# Editing a nanobody against primosomal replication protein N

Target, primosomal replication protein N from Candidatus Kinetoplastibacterium: MNNLEIDVTFIENKGLRYTKTGIPVLEMLLENYSKVMESGLEREVRFQILSVAIGYITDILINMPIGCKFSAKGFIAPAYRGSALLKFHLQEIYNT

Starting binder, a 125-residue nanobody (VHH): DVQLVESGGGLVQPGGSLRLSCAASGRTSLGDARGWFRQAPGKEREFVVAISWTGKIYDAVSLEGRFTISRDNAKNTVYLQINSLRPEDTAVYYCASIPAEGLPGRITAEDAEYWGQGTLVTVSS

Here is the predicted structure of the unmutated complex.
């Protein structure tokens, strides 16, 4: 199971590109800020994550205002084979 | 669960105007367009207009510019302004949520994922 759902702020549109077969790919930077329970203690967490979306969802994201907040579902994968650098592969987006 | 609630229907005279509202509650997909269908007595439910979360508009070819859709993302609400109302506009107006992925050139009721209960618009003579 490799499913991640996080609330995010849209920080940066890093550009649209296309696969060999013409499928759109949007690179972006997203930010999470959340409060989580860890060992009975509340912890504030803030991080930015390199993210990518493919296909139809890019039509929605390409004109997304900077600072817009939404809930995102997807999975985590290496930026390239064998890399410890991870990207979030965004598949679905929802209101918060 | 997503719930769609229409409001603003009523009885109006020809030439009048109405503003319909569709408020969504629950977890709504930003990948959906939100819009309106209508069903006149004895007719099938027909697509009127929809708007994506980012403001892209999908409309039926035959609307003659009398129907204007807008949305307020902060309230998760879409609005349908109907101007120059005619007796043939009499129908139950349904709010719908429509997955925008792979939308055909002609949108039908089978494309909708979620429906409101409808609001009646009656244009009297």
């Amino acid at each position: 199971m490799n499913n991640l759902e996080i609330d995010v702020t849209f920080i940066e549109n890093k550009g649209l590109r296309y696969t060999k077969t013409g499928i759109p790919v949007l690179e972006m930077l997203l930010e999470n800020y959340s409060k989580v329970m860890e060992s009975g203690l509340e912890r504030e967490v803030r991080f930015q994550i390199l993210s990518v979306a493919i296909g139809y969802i890019t039509d929605i994201l390409i004109n997304m205002p900077i600072g817009c907040k939404f809930s995102a579902k997807g999975f985590i994968a290496p930026a390239y084979r064998g890399s410890a650098l991870l990207k979030f592969h965004l598949q679905e987006i929802y209101n918060t | 669960d997503v719930q769609l609630v229409e409001s603003g229907g009523g009885l109006v005279q020809p030439g009048g105007s109405l503003r319909l509202s569709c408020a969504a509650s629950g977890r709504t997909s930003l990948g959906d367009a939100r819009g309106w269908f209508r069903q006149a007595p004895g007719k099938e439910r027909e697509f009127v207009v929809a708007i994506s979360w980012t403001g892209k508009i999908y409309d039926a070819v035959s609307l003659e510019g009398r129907f204007t859709i807008s949305r307020d993302n902060a309230k998760n609400t879409v609005y349908l302004q109907i101007n120059s109302l005619r007796p043939e506009d009499t129908a139950v107006y349904y709010c719908a949520s429509i997955p925008a992925e792979g939308l055909p050139g002609r949108i039908t009721a089978e494309d909708a994922e979620y429906w409101g209960q409808g609001t009646l618009v009656t244009v009297s003579s």

The site on the target had a helical part, including Tyr56, Asp59 and Ile60, and a strand part, including Glu5, Cys68, Phe70, Ile93 and Tyr94, with Met64 and Asn95 in loops. At the start, the binder's CDR1 lay along target Ile93 to Asn95, its CDR2 met target Met64 and Cys68, and its CDR3 rested on target Tyr56.

All structures and binding effects here were computed, not measured. Every edit was to the binder, and numbering is sequential along each chain rather than by an antibody scheme. "The reference" means the best design at the time.

## Mutant 1

The edits were glycine 26 to asparagine and aspartate 32 to tryptophan, both in CDR1. Gly26 had grazed target Asn95, and Asp32 had no steady contact. Introduced into the binder, the pair lowered predicted affinity and was dropped. The mutant could not be placed confidently on the target, so no contacts explained the loss.

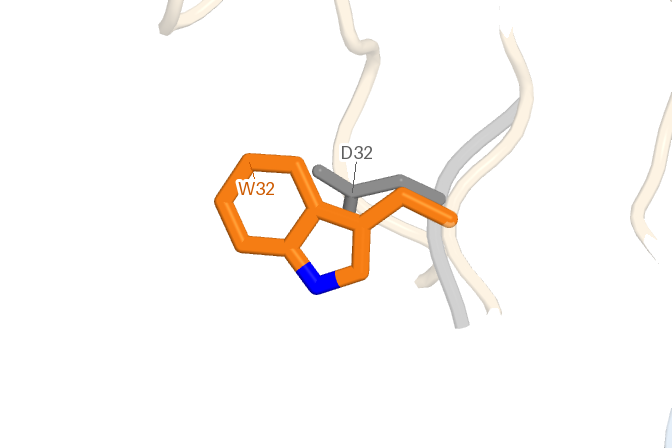
Aspartate 32 to tryptophan, overlaid on the earlier pose, with the old side chain gray, the new one orange and no target residue (blue in other close-ups) near enough to draw. Here and below, any dashes link polar atoms that lie close in one sampled model; some don't hold up in repeat predictions, and the text doesn't count them.

## Mutant 2

The edit was threonine 54 to valine in CDR2, where Thr54 had only brushed target Ile60. For predicted binding, it was beneficial, and the mutant became the reference. Val54 packed against target Ile60. Replacing a hydroxyl with a methyl kept the branched shape and probably made a better match for that nonpolar side chain.

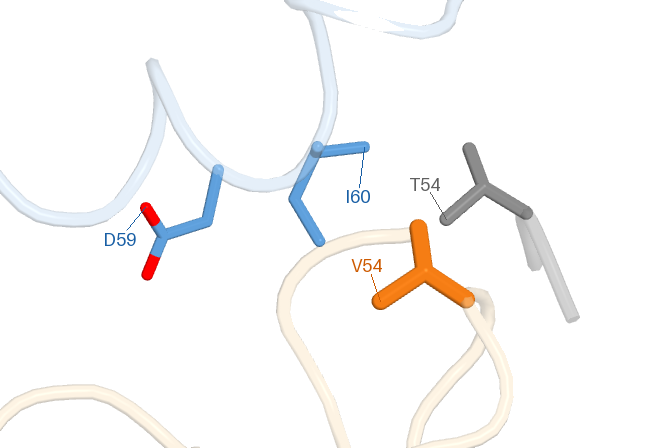
Threonine 54 to valine, with target Asp59 and Ile60.

## Mutant 3

Arginine 27 to serine was paired with valine 54 to glutamate. In CDR1, Arg27 had formed a salt bridge with target Glu5 and leaned on target Tyr94, while Val54 had covered target Ile60. This form was predicted to perform far worse than the reference. No reliable pose emerged. Losing the salt bridge and bringing a negative charge near target Asp59 were both plausible causes.

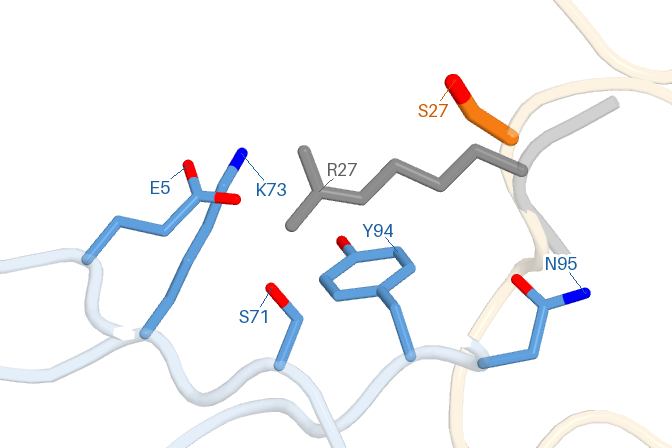
Arginine 27 to serine, overlaid on the earlier pose, with target Glu5, Lys73 and Tyr94.

## Mutant 4

Serine 29 to glycine in CDR1 came with valine 54 to arginine. The old residues had rested on target Tyr94 and Ile60, respectively. The variant was expected to bind far less strongly and was discarded. Its placement was uncertain. Glycine may have loosened CDR1, or the long, charged arginine may have suited target Ile60 poorly.

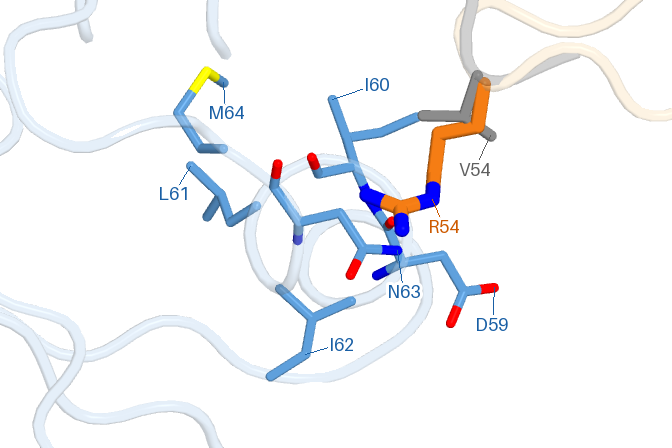
Valine 54 to arginine, overlaid on the earlier pose, with target Asp59, Ile60, Asn63 and Met64.

## Mutant 5

The edit was glycine 26 to arginine, at a position in faint contact with target Asn95. In the model, the variant performed far worse than the reference. It had no dependable pose, leaving the cause open. Glycine allows backbone angles that other residues resist, and the start of CDR1 may have needed that freedom.

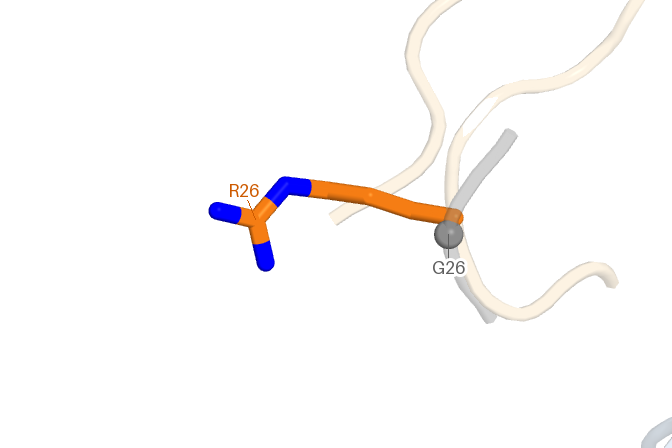
Glycine 26 to arginine, with no target residue close enough to draw.

## Mutant 6

This mutant combined serine 29 to asparagine with two CDR3 edits, alanine 100 to isoleucine and proline 104 to phenylalanine. Ser29 had touched target Tyr94, Ala100 had touched target Tyr56, and Pro104 had no steady partner. Against the reference, the combination won on predicted binding and was carried forward.

Asn29 stayed on target Tyr94, Ile100 reached both target Tyr56 and Ile60, and Phe104 also met target Tyr56. The larger nonpolar side chains probably buried more of the helix, although no edit was tested alone.

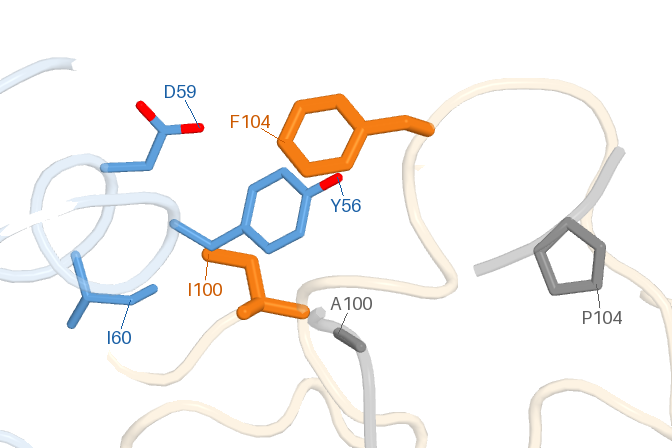
Alanine 100 to isoleucine and proline 104 to phenylalanine, with target Tyr56, Asp59 and Ile60.

## Mutant 7

The edits were threonine 28 to isoleucine and glycine 31 to alanine in CDR1. Thr28 had hydrogen-bonded to target Asn95 through both backbone and side chain, and Gly31 had skimmed target Ile57, Ile60 and Ile93. Together, the edits improved computed affinity, giving a new reference.

Ile28 kept the backbone bonds and packed against target Asn95, while Ala31 made the same light contacts as glycine. The threonine side-chain bond was gone, as was a hydrogen bond from binder Arg27 to target Ser71. Added packing or a stiffer loop may have outweighed those losses.

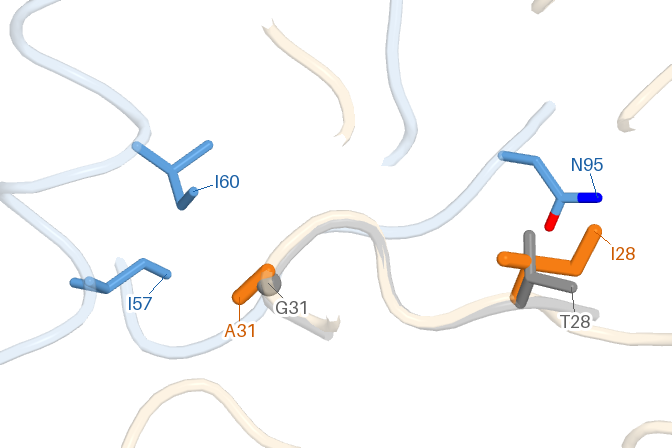
Threonine 28 to isoleucine and glycine 31 to alanine, with target Ile57, Ile60 and Asn95.

## Mutant 8

The edit was valine 54 to tyrosine. By then, Val54 sat against target Ile60 and Asn63. As far as modelled binding went, the edit was detrimental, and valine stayed. Tyr54 kept both contacts and added a hydrogen bond to target Asp59, so the contacts alone did not explain the loss. The ring may have been too bulky for a comfortable fit.

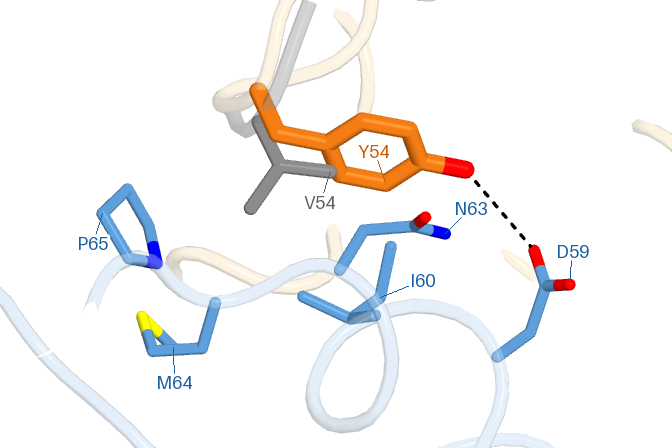
Valine 54 to tyrosine, with target Asp59, Ile60 and Asn63.

## Mutant 9

Arginine 34 to leucine changed a CDR1 residue with no lasting target contact. The leucine form was predicted to perform about on a par with the reference and was not adopted. Leu34 also made no steady contact, which probably explained why removing the charge mattered little.

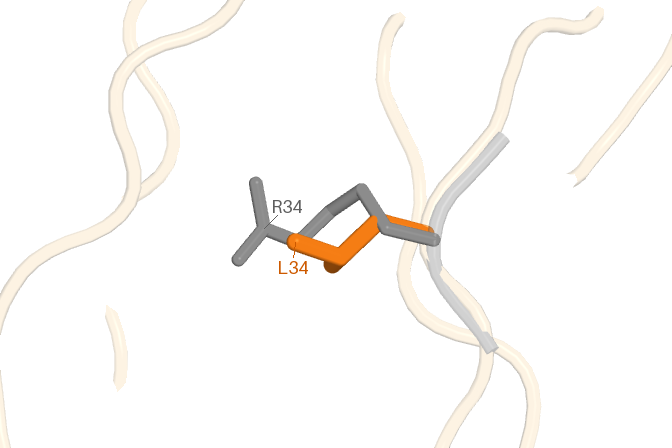
Arginine 34 to leucine, with no target residue within drawing range.

## Mutant 10

Serine 52 to valine accompanied lysine 56 to histidine in CDR2. Ser52 had grazed target Ile60, and binder Lys56 had formed a salt bridge with target Asp59. The variant was predicted to bind less strongly and was set aside. Val52 packed against target Ile60, but His56 found no steady partner. The lost salt bridge probably cost more than the new packing returned.

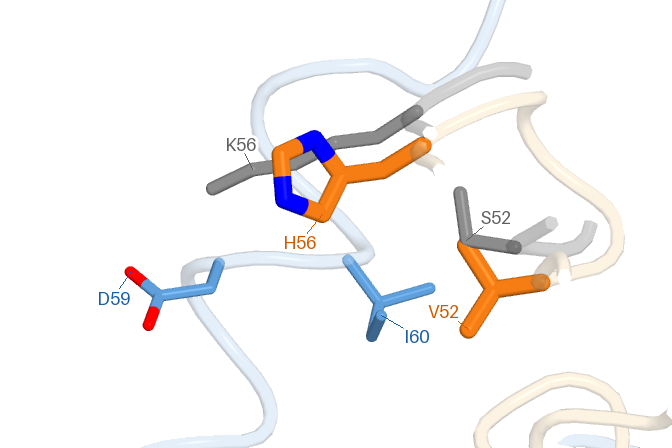
Serine 52 to valine and lysine 56 to histidine, with target Asp59 and Ile60.

## Mutant 11

The edits were glycine 102 to alanine and glutamate 113 to alanine, at CDR3 positions without steady target contacts. In the computation, the variant performed better than the reference and replaced it. Neither alanine engaged the target, so the contacts offered no explanation. An indirect effect on loop shape or overall charge was possible.

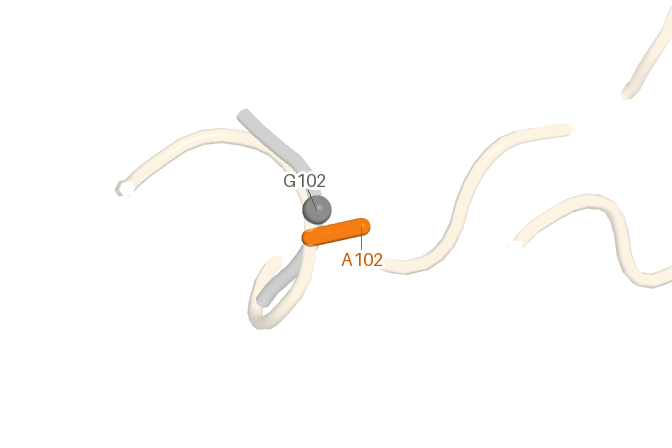
Glycine 102 to alanine, with no target residue near enough to show.

## Mutant 12

Threonine 108 to arginine altered another CDR3 residue that had no stable hold on the target. Against the reference, the edit roughly tied on predicted binding, and threonine stayed. Arg108 found no partner on the target either, so its charge apparently added little.

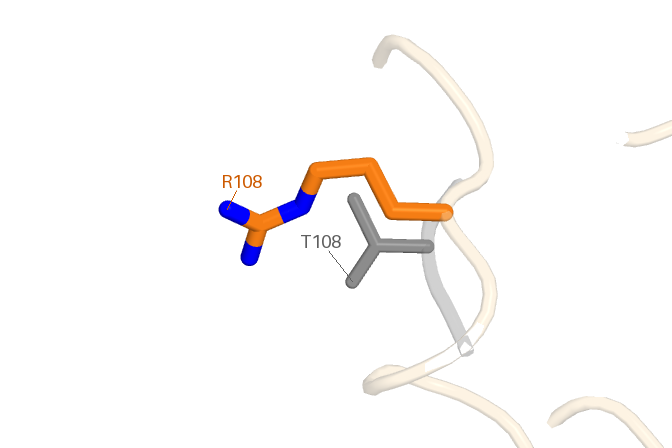
Threonine 108 to arginine, with no target residue close enough to draw.

## Mutant 13

The edit was valine 54 to asparagine, at the contact with target Ile60 and Asn63. Introduced into the binder, it compromised computed affinity and was dropped. Asn54 hydrogen-bonded to the backbone of target Asp59 and still met target Ile60, but no longer packed against target Asn63. As with tyrosine, a new hydrogen bond seemed a poor trade for valine's compact, nonpolar fit.

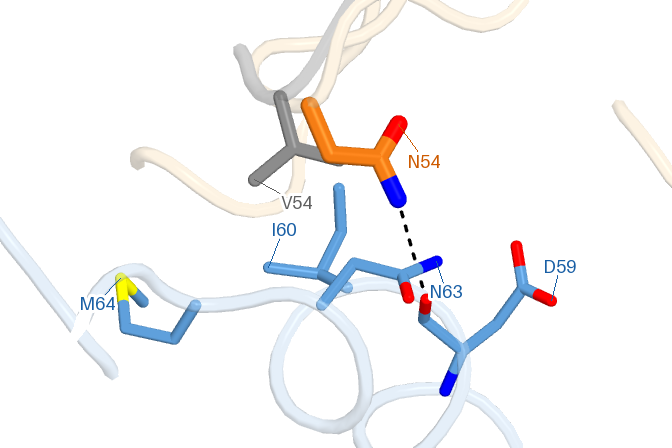
Valine 54 to asparagine, with target Asp59, Ile60 and Asn63.

## Mutant 14

This mutant carried arginine 27 to phenylalanine, alanine 31 to tyrosine and serine 52 to isoleucine. Arg27 had paired with target Glu5 and lain on target Tyr94. Ala31 had brushed target Ile57, Ile60 and Ile93, and Ser52 had just reached target Ile60. For predicted binding, the set was strongly detrimental, and the reference stood.

No trustworthy pose was found. Phenylalanine could not supply the salt bridge, and the larger residues at 31 and 52 may have crowded the target helix.

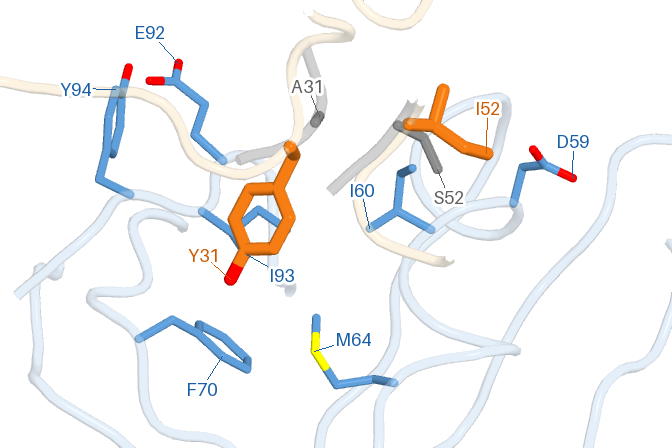
Alanine 31 to tyrosine and serine 52 to isoleucine, overlaid on the earlier pose, with target Ile60, Phe70 and Ile93.

## Mutant 15

The edit was tryptophan 53 to phenylalanine in CDR2. In the reference, Trp53 made only glancing contact with target Cys68. The phenylalanine form was predicted to perform better and became the reference. Phe53 settled against target Met64 and Cys68, suggesting that the smaller ring fitted these sulfur-containing side chains more closely.

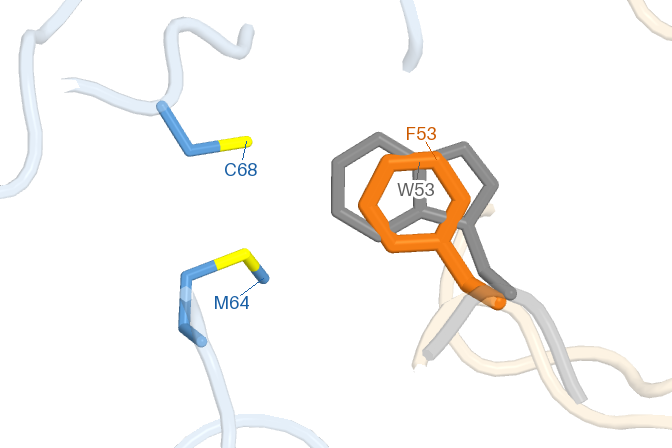
Tryptophan 53 to phenylalanine, with target Met64 and Cys68.

## Mutant 16

The edits were glycine 26 to asparagine, arginine 27 to tyrosine and valine 54 to leucine. The Gly26 backbone had by then formed a hydrogen bond to target Asn95. Arg27 had held target Glu5 and Tyr94, and Val54 had covered target Ile60 and Asn63. The variant was expected to bind far less strongly and was discarded.

It could not be positioned with confidence. Losing the glycine or the salt bridge would fit earlier results, and leucine's own effect could not be separated.

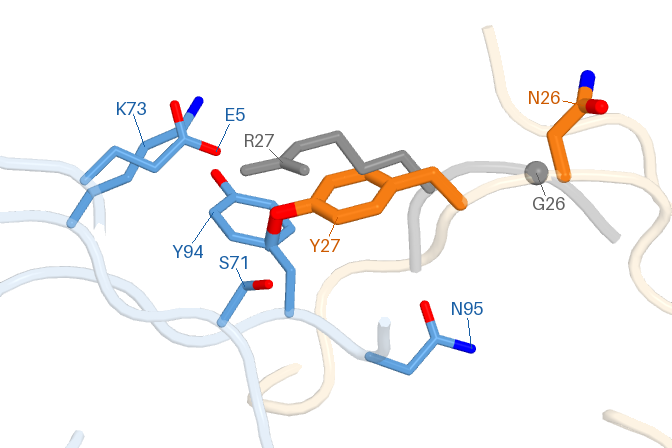
Arginine 27 to tyrosine and glycine 26 to asparagine, with target Glu5, Tyr94 and Asn95.

## Mutant 17

Leucine 30 to methionine in CDR1 was paired with serine 52 to tryptophan. Leu30 had shared a backbone hydrogen bond with target Ile93 and packed along target Ile93 to Asn95, while Ser52 had skimmed target Ile60. In the model, the variant performed far worse than the reference.

Met30 kept leucine's contacts and added target Phe70, and Trp52 lay against target Asp59 and Ile60. However, binder Tyr58 lost its hydrogen bond to target Asp59, and binder Ile100 came off target Ile60. The tryptophan may have displaced these neighbors, though methionine could have contributed.

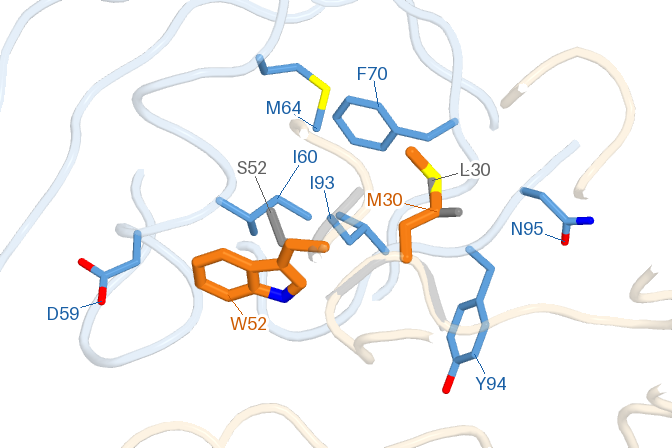
Leucine 30 to methionine and serine 52 to tryptophan, with target Asp59, Ile60, Phe70 and Ile93.

## The final design

Mutant 15 was the best overall, with predicted binding far better than at the start. It had accumulated Ile28, Asn29 and Ala31 in CDR1, Phe53 and Val54 in CDR2, and Ile100, Ala102, Phe104 and Ala113 in CDR3. Its interface was modelled with confidence.

Final sequence: DVQLVESGGGLVQPGGSLRLSCAASGRINLADARGWFRQAPGKEREFVVAISFVGKIYDAVSLEGRFTISRDNAKNTVYLQINSLRPEDTAVYYCASIPIEALFGRITAEDAAYWGQGTLVTVSS

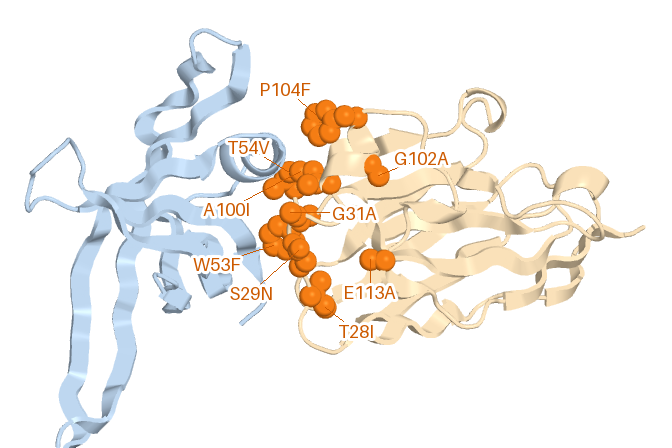
The whole final complex, with the target pale blue, the binder pale orange and side chains that differ from the start as orange spheres.

## What this target wants from a binder

Along the target's strands, the predictions favored a CDR1 held by backbone hydrogen bonds, from Gly26 and Ile28 to target Asn95 and from Leu30 to target Ile93. Binder Arg27 supplied a positive charge for target Glu5 and joined binder Asn29 and Leu30 against target Tyr94.

Around the helix, they favored well-sized nonpolar side chains: Phe53 on target Met64 and Cys68, compact Val54 on target Ile60 and Asn63, and Ile100 and Phe104 alongside binder Glu101 on target Tyr56. Target Asp59 took a salt bridge from binder Lys56 and a hydrogen bond from binder Tyr58.

The predictions argued against replacing binder Gly26 or putting a polar or bulky residue at 54. Every mutant that removed binder Arg27 or Lys56, or enlarged Ser52, also fared worse, although those edits were never isolated. New contacts did not improve predicted binding when they came at the expense of the charged and polar pairings with target Asp59.